Substitutions in a minibinder against a MoaD/ThiS family protein

The target is a MoaD/ThiS family protein from the Terrabacteria group.

Target sequence: MAIEVKVTANFAKLIGGERSTRAEGGTIGEVLDDLDQRHPGFKQNVVAEGRIHRFVNVYLNDEDVRFLQQLDTPISEGDVVSVLPALAGGS

Starting binder sequence: MPKELLEWVKSVEGRKEISKATVIFVEILLDVFIEEHKDDDEEYVKELRKNRDEYLKILKEKLKNQ

Predicted structure:
């Protein structure tokens, strides 16, 4: 099923320059795989060692997937995935 | 946050092989950090930008030589 993936302006370079795109998958990990097929290297940078990279946040709607099931977090129709940098919390 | 980010950037430099996407990712993270501090001490921000340019130059040269 196809869902919307949003990125911050900084990350748009990783998905061809758009702030938003659509991707297919039933889990966060599958959605990231689909994006990586079209934008090689995307998942390599967003995921490290099977987990969301420490400098990246991924939200399913308004929930951080780190507090859900990470890459195994299931996605429903109408959900929105957001990918953004995770640097501000380290001040 | 400079310690953790810089340590990670140094680990990228130390890899046997890196991708163009990884260099872009490094650039993104450095630019996000600098933007968050753009209103800090002017000399500090200048140093951050100089270090950013130096690290990216090293990584881009590494990418070319693979």
């Amino acid at each position: 099923m196809a869902i919307e993936v949003k990125v911050t302006a900084n990350f748009a370079k990783l998905i061809g320059g758009e702030r938003s795109t659509r991707a297919e998958g039933g889990t966060i990990g599958e959605v990231l795989d689909d994006l990586d097929q079209r934008h090689p290297g995307f998942k390599q940078n967003v995921v490290a060692e099977g987990r969301i990279h420490r400098f990246v946040n991924v939200y399913l709607n308004d929930e951080d997937v780190r507090f859900l099931q990470q890459l195994d977090t299931p996605i429903s129709e109408g959900d929105v995935v957001s990918v953004l940098p995770a640097l501000a919390g380290g001040s | 946050m400079p310690k953790e980010l810089l340590e990670w950037v140094k680990s990228v430099e130390g890899r046997k092989e890196i991708s163009k996407a990884t260099v872009i990712f490094v650039e993104i993270l450095l630019d996000v950090f600098i933007e968050e501090h753009k209103d800090d001490d002017e000399e500090y921000v200048k140093e951050l930008r100089k270090n950013r340019d130096e690290y990216l130059k090293i990584l881009k040269e590494k990418l070319k030589n693979q």

All structures here are computed, and whether a change helps or harms binding is a prediction that no measurement has checked.

How does the starting binder fare with the substitutions M1I and F25H?

Prediction: The mutant is strongly disfavored by the calculation. In the starting binder, M1 rests on target L87, and F25 in helix 2 sits among target F11, N45, H53 and V56. The mutant cannot be placed reliably, perhaps because the smaller, more polar histidine suits that pocket poorly. The starting binder remains the working design.

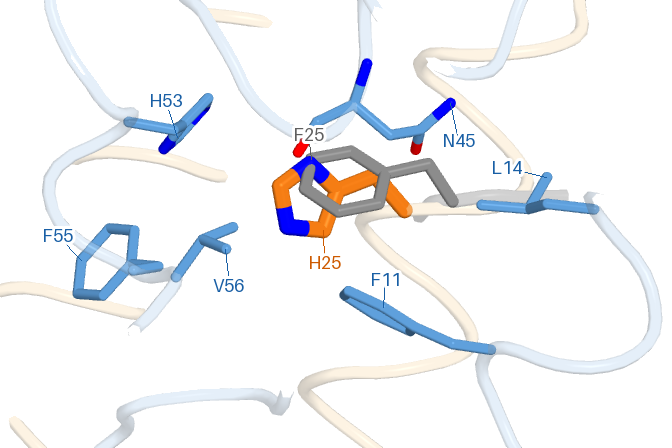
Binder F25H with target F11, N45, H53 and V56, showing the old side chain in gray, the new one in orange and target residues in blue. The close-ups each come from a single predicted structure, whose polar contacts are dashed; some don't hold up in repeat predictions, and the text doesn't count them.

What happens when the binder takes W8S and A21Y?

Prediction: The effect is strongly negative. Binder W8 in helix 1 lies against target H53 and F55, and A21 in helix 2 against target G41. No dependable complex emerges for the mutant, so lost aromatic packing and crowding by tyrosine are only possible causes.

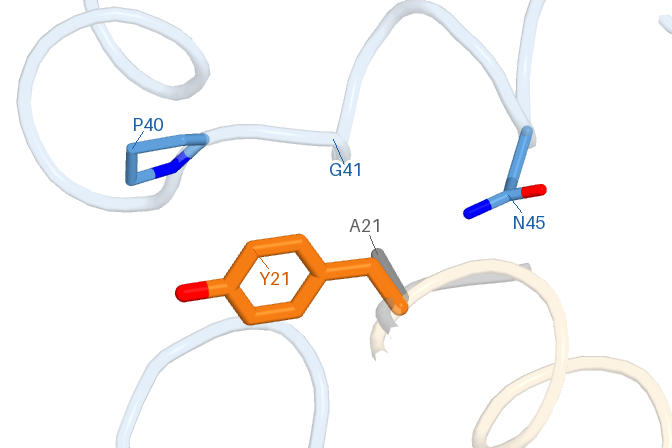
Binder A21Y, overlaid on the earlier design's pose, with target P40, G41 and N45.

What do P2A and W8Y do for the binder?

Prediction: The calculation favors this mutant, which becomes the working design. Binder Y8 meets target H53 and F55 as tryptophan did, and neither residue at position 2 holds a lasting contact. Binder A21 loses its backbone hydrogen bond to target N45, so the contacts do not explain the gain.

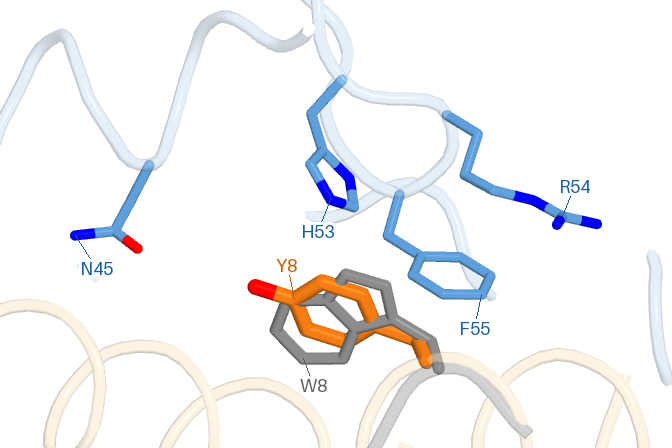
Binder W8Y with target H53, R54 and F55.

How does this working design respond to S19T and A21P?

Prediction: The effect is strongly positive, and both substitutions are carried forward. Binder loop position 19 still has no steady partner, while P21 keeps the contact with target G41 and restores the backbone hydrogen bond to target N45. Proline may steady the start of helix 2, though its share is not isolated. Binder M1 and H37 gain hydrogen bonds to target S91 and G89, and binder F33 meets target L87, while binder I24 leaves target K13.

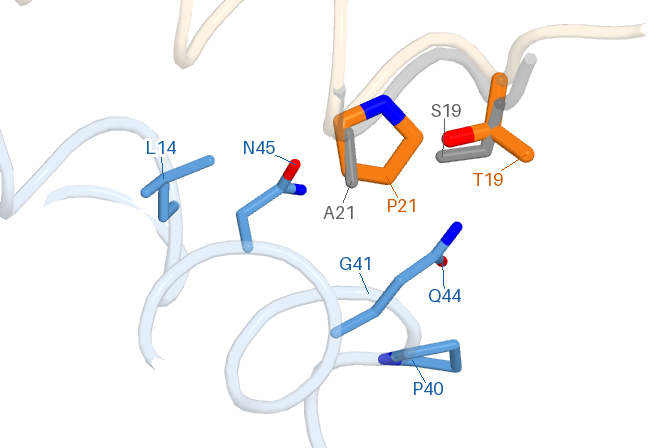
Binder A21P and S19T with target P40, G41, Q44 and N45.

What follows from E4G and E36Q in the binder?

Prediction: The pair is disfavored. Binder E4 rests against target R54, which glycine only grazes, and position 36 stays marginal. Binder M1 loses its hold on target F55, L87 and S91, possibly because glycine loosens helix 1.

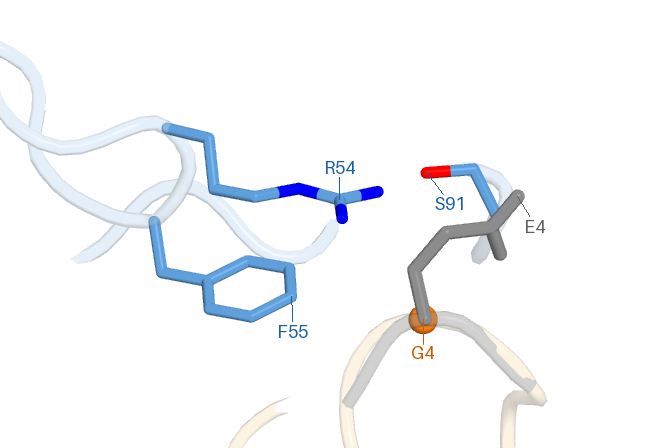
Binder E4G with target R54, F55 and S91.

How do Y8F and H37E compare with the working design?

Prediction: They are strongly disfavored. Binder F8 still meets target H53 and F55. Binder H37 in helix 2 touches target A88 and S91 and hydrogen bonds to the G89 backbone, and glutamate keeps none of this. That points toward H37E, although the missing tyrosine hydroxyl may also matter.

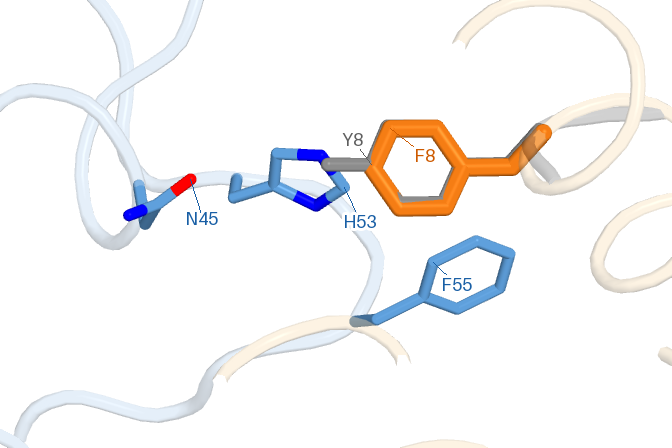
Binder Y8F with target N45, H53 and F55.

What if binder helix 2 carries F25E and I28V?

Prediction: The effect is large and negative, and the model settles on no trustworthy arrangement. Glutamate would bring charge into the largely nonpolar pocket that binder F25 fills. Valine would shorten the side chain that reaches target N10, F11 and L14. Either could contribute.

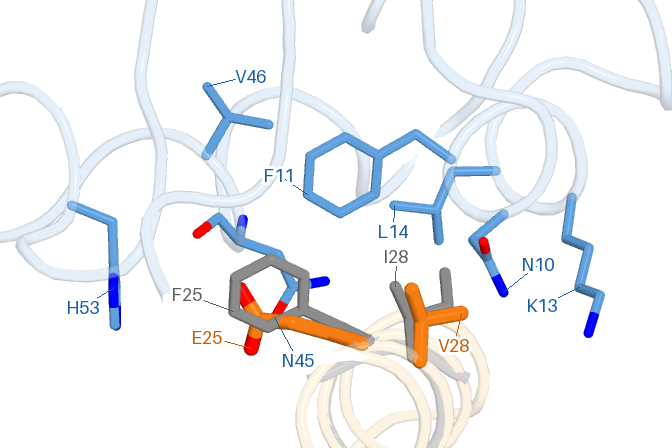
Binder F25E and I28V, overlaid on the earlier design's pose, with target N10, F11, L14, N45 and H53.

Which way do T22Q and F33L move the working design?

Prediction: The calculation strongly disfavors them. Binder T22 hydrogen bonds to target N45, whereas the longer glutamine leans on target Q44. Binder F33 covers target L87 and S91, but leucine hardly reaches L87. Hydrogen bonds to target G89 and S91 also vanish, suggesting a poorer fit at both ends of helix 2.

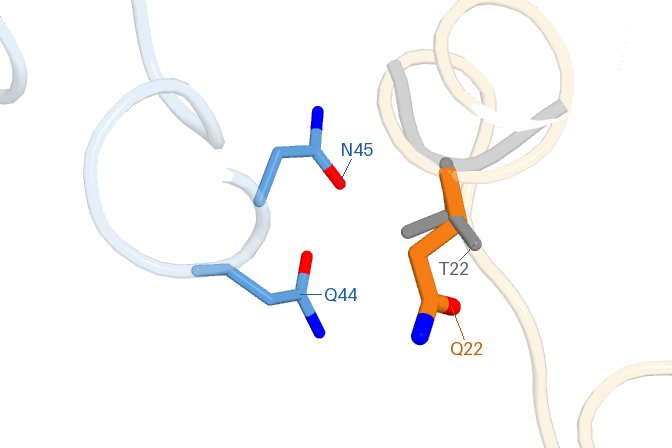
Binder T22Q with target Q44 and N45.

What is the effect of binder substitutions Y8I and D40A?

Prediction: It is strongly negative. Binder I8 keeps target F55 but trades H53 for L87, and alanine cannot make the hydrogen bond from binder loop residue D40 to target S91. Binder M1 also loses contacts. A new salt bridge between binder E7 and target R54 evidently does not compensate.

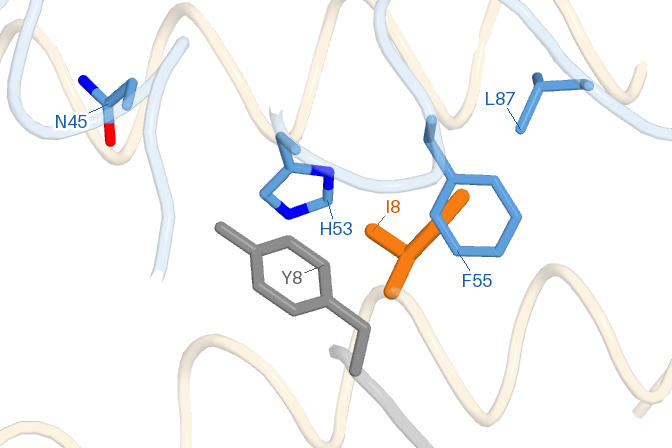
Binder Y8I with target H53, F55 and L87.

How does the binder fare with E36Q and D40K?

Prediction: This mutant is disfavored. Binder Q36 gains a hydrogen bond to the target L87 backbone, but K40 gives up the bond to target S91 and merely brushes G90. Binder M1 loses its own bond to S91, and F33 leaves target L87. These losses appear to outweigh the gain.

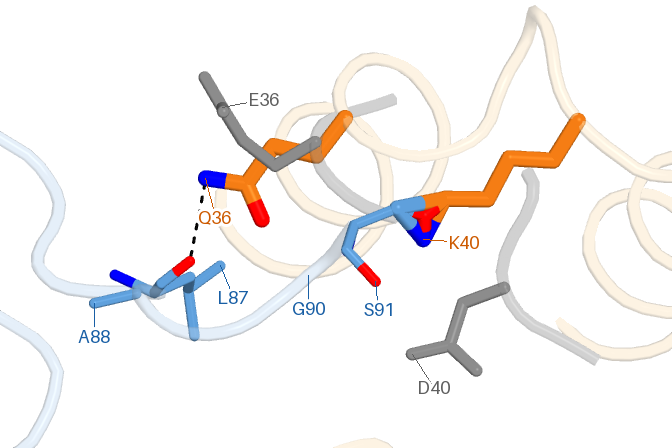
Binder E36Q and D40K with target L87, A88, G90 and S91.

What comes of placing F33Y and E42S in the working design?

Prediction: The effect is negative. Binder Y33 stays on target L87 and adds a hydrogen bond to the G90 backbone, while binder loop position 42 remains peripheral. Binder M1 loses its backbone bond to target S91, but this exchange does not clearly explain the result.

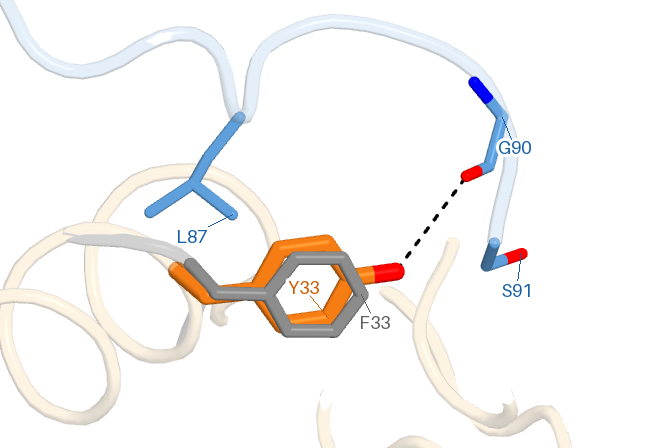
Binder F33Y with target L87, G90 and S91.

How does the calculation treat binder M1P with D40S?

Prediction: It disfavors the pair. Binder M1 lies on target F55 and L87 and forms backbone hydrogen bonds with G90 and S91, whereas proline only rests on target G89 and G90. Binder S40 lacks the aspartate's bond to target S91. Both changes plausibly loosen the hold on the target's C-terminal tail.

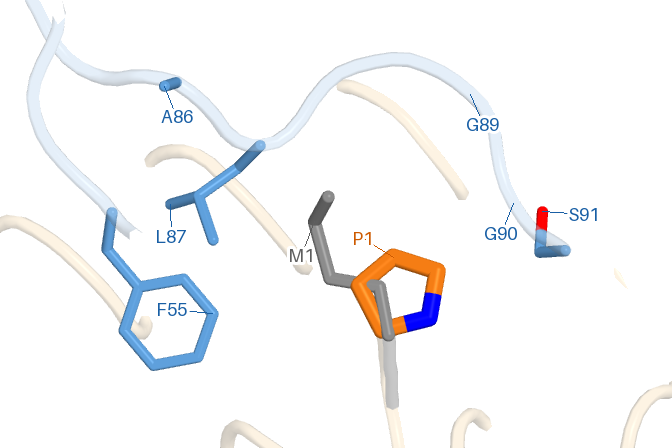
Binder M1P with target F55, L87, G89, G90 and S91.

What happens with M1D and L5K at the binder's N-terminus?

Prediction: The mutant is strongly disfavored. Binder D1 retains only a backbone bond to target G90, although K5 still meets target F55. Binder L29 and F33 both leave target L87. Charged side chains probably suit this hydrophobic patch less well than methionine and leucine.

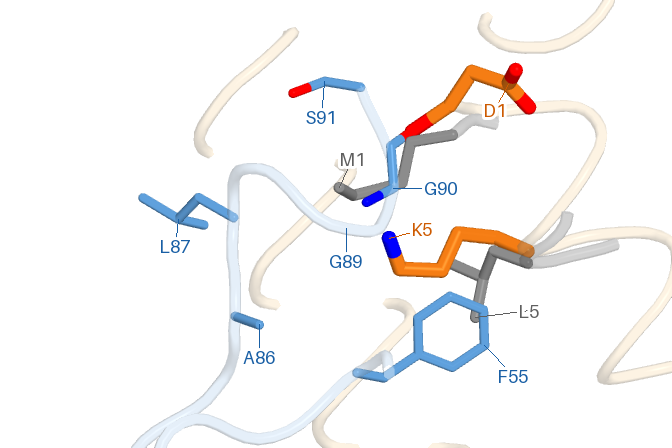
Binder M1D and L5K with target F55, L87, G90 and S91.

What do E36F and V45R do to the working design?

Prediction: Their effect is strongly negative. Binder F36 settles against target A88, but R45 in helix 3 loses valine's contact with target S91. Binder M1 and H37 lose hydrogen bonds to the target's tail, and F33 leaves target L87, suggesting that the added bulk displaces that segment.

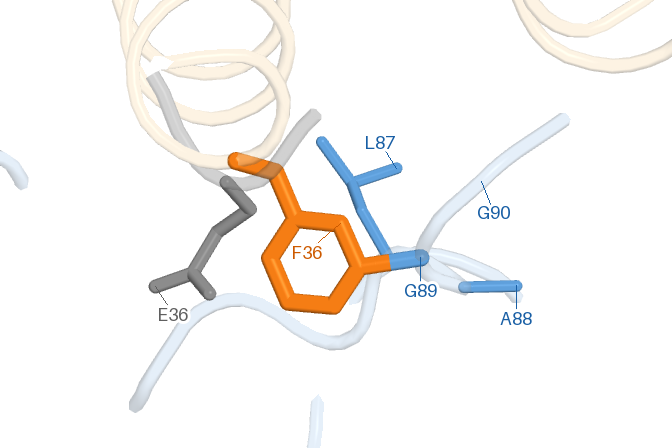
Binder E36F with target L87, A88, G89 and G90.

How does the binder respond to E4L and F25L?

Prediction: The calculation strongly disfavors this combination. Binder position 4 shifts from target R54 to F55. Binder L25 keeps target F11, N45 and H53 but misses V56, and hydrogen bonds to target N45 and G89 disappear. Leucine may be too small for the pocket despite being hydrophobic.

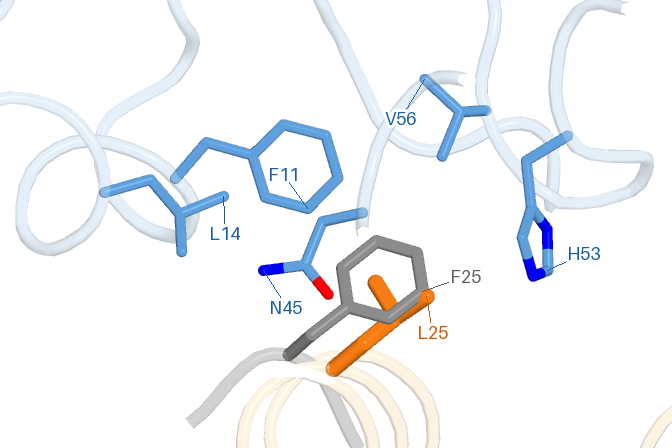
Binder F25L with target F11, N45, H53 and V56.

What results from F25W and D40H in the binder?

Prediction: The effect is large and negative. Binder W25 gains target L14 but loses H53, and H40 has no lasting partner. Binder T22 and H37 lose their hydrogen bonds, and F33 leaves target L87. The larger ring may shift helix 2, though losing D40 could also contribute.

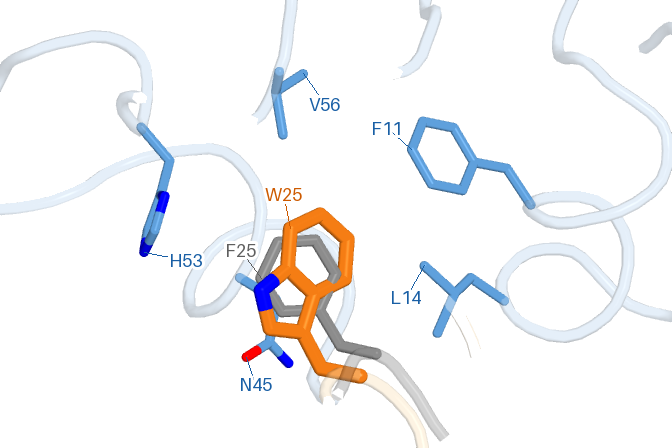
Binder F25W with target F11, L14, N45, H53 and V56.

The best design in the series carries P2A, W8Y, S19T and A21P, and the calculation strongly favors it over the starting binder.

Final binder sequence: MAKELLEYVKSVEGRKEITKPTVIFVEILLDVFIEEHKDDDEEYVKELRKNRDEYLKILKEKLKNQ

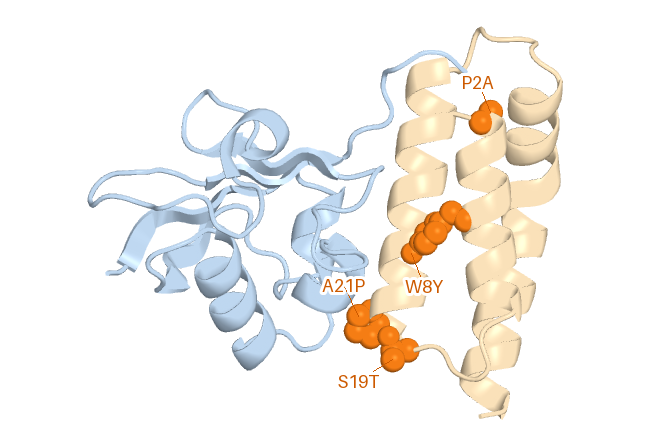
The whole final complex, with the target in pale blue, the binder in pale orange and side chains that differ from the start as orange spheres.

Against this target, the predictions favor a hydrophobic face on binder helix 2. Phenylalanine at binder position 25 fills the pocket of target F11, N45, H53 and V56. Binder I24 and I28 cover target L14, and binder L29, V32 and F33 gather around target L87. Near the start of that helix, the favored design has a compact proline at 21 and threonine at 22, both hydrogen bonded to target N45. On helix 1, it has tyrosine at 8 against target H53 and F55, supported by nonpolar L5.

The predictions also favor holding the target's tail through binder M1, H37, D40 and V45, with a mix of nonpolar packing and hydrogen bonds. They disfavor mutants that resize binder position 25 or make it polar, remove the ring at 8, put charge at 1 and 5, or gain a new contact at the expense of bonds to the tail. Because the substitutions come in pairs, each preference at a single position remains an inference.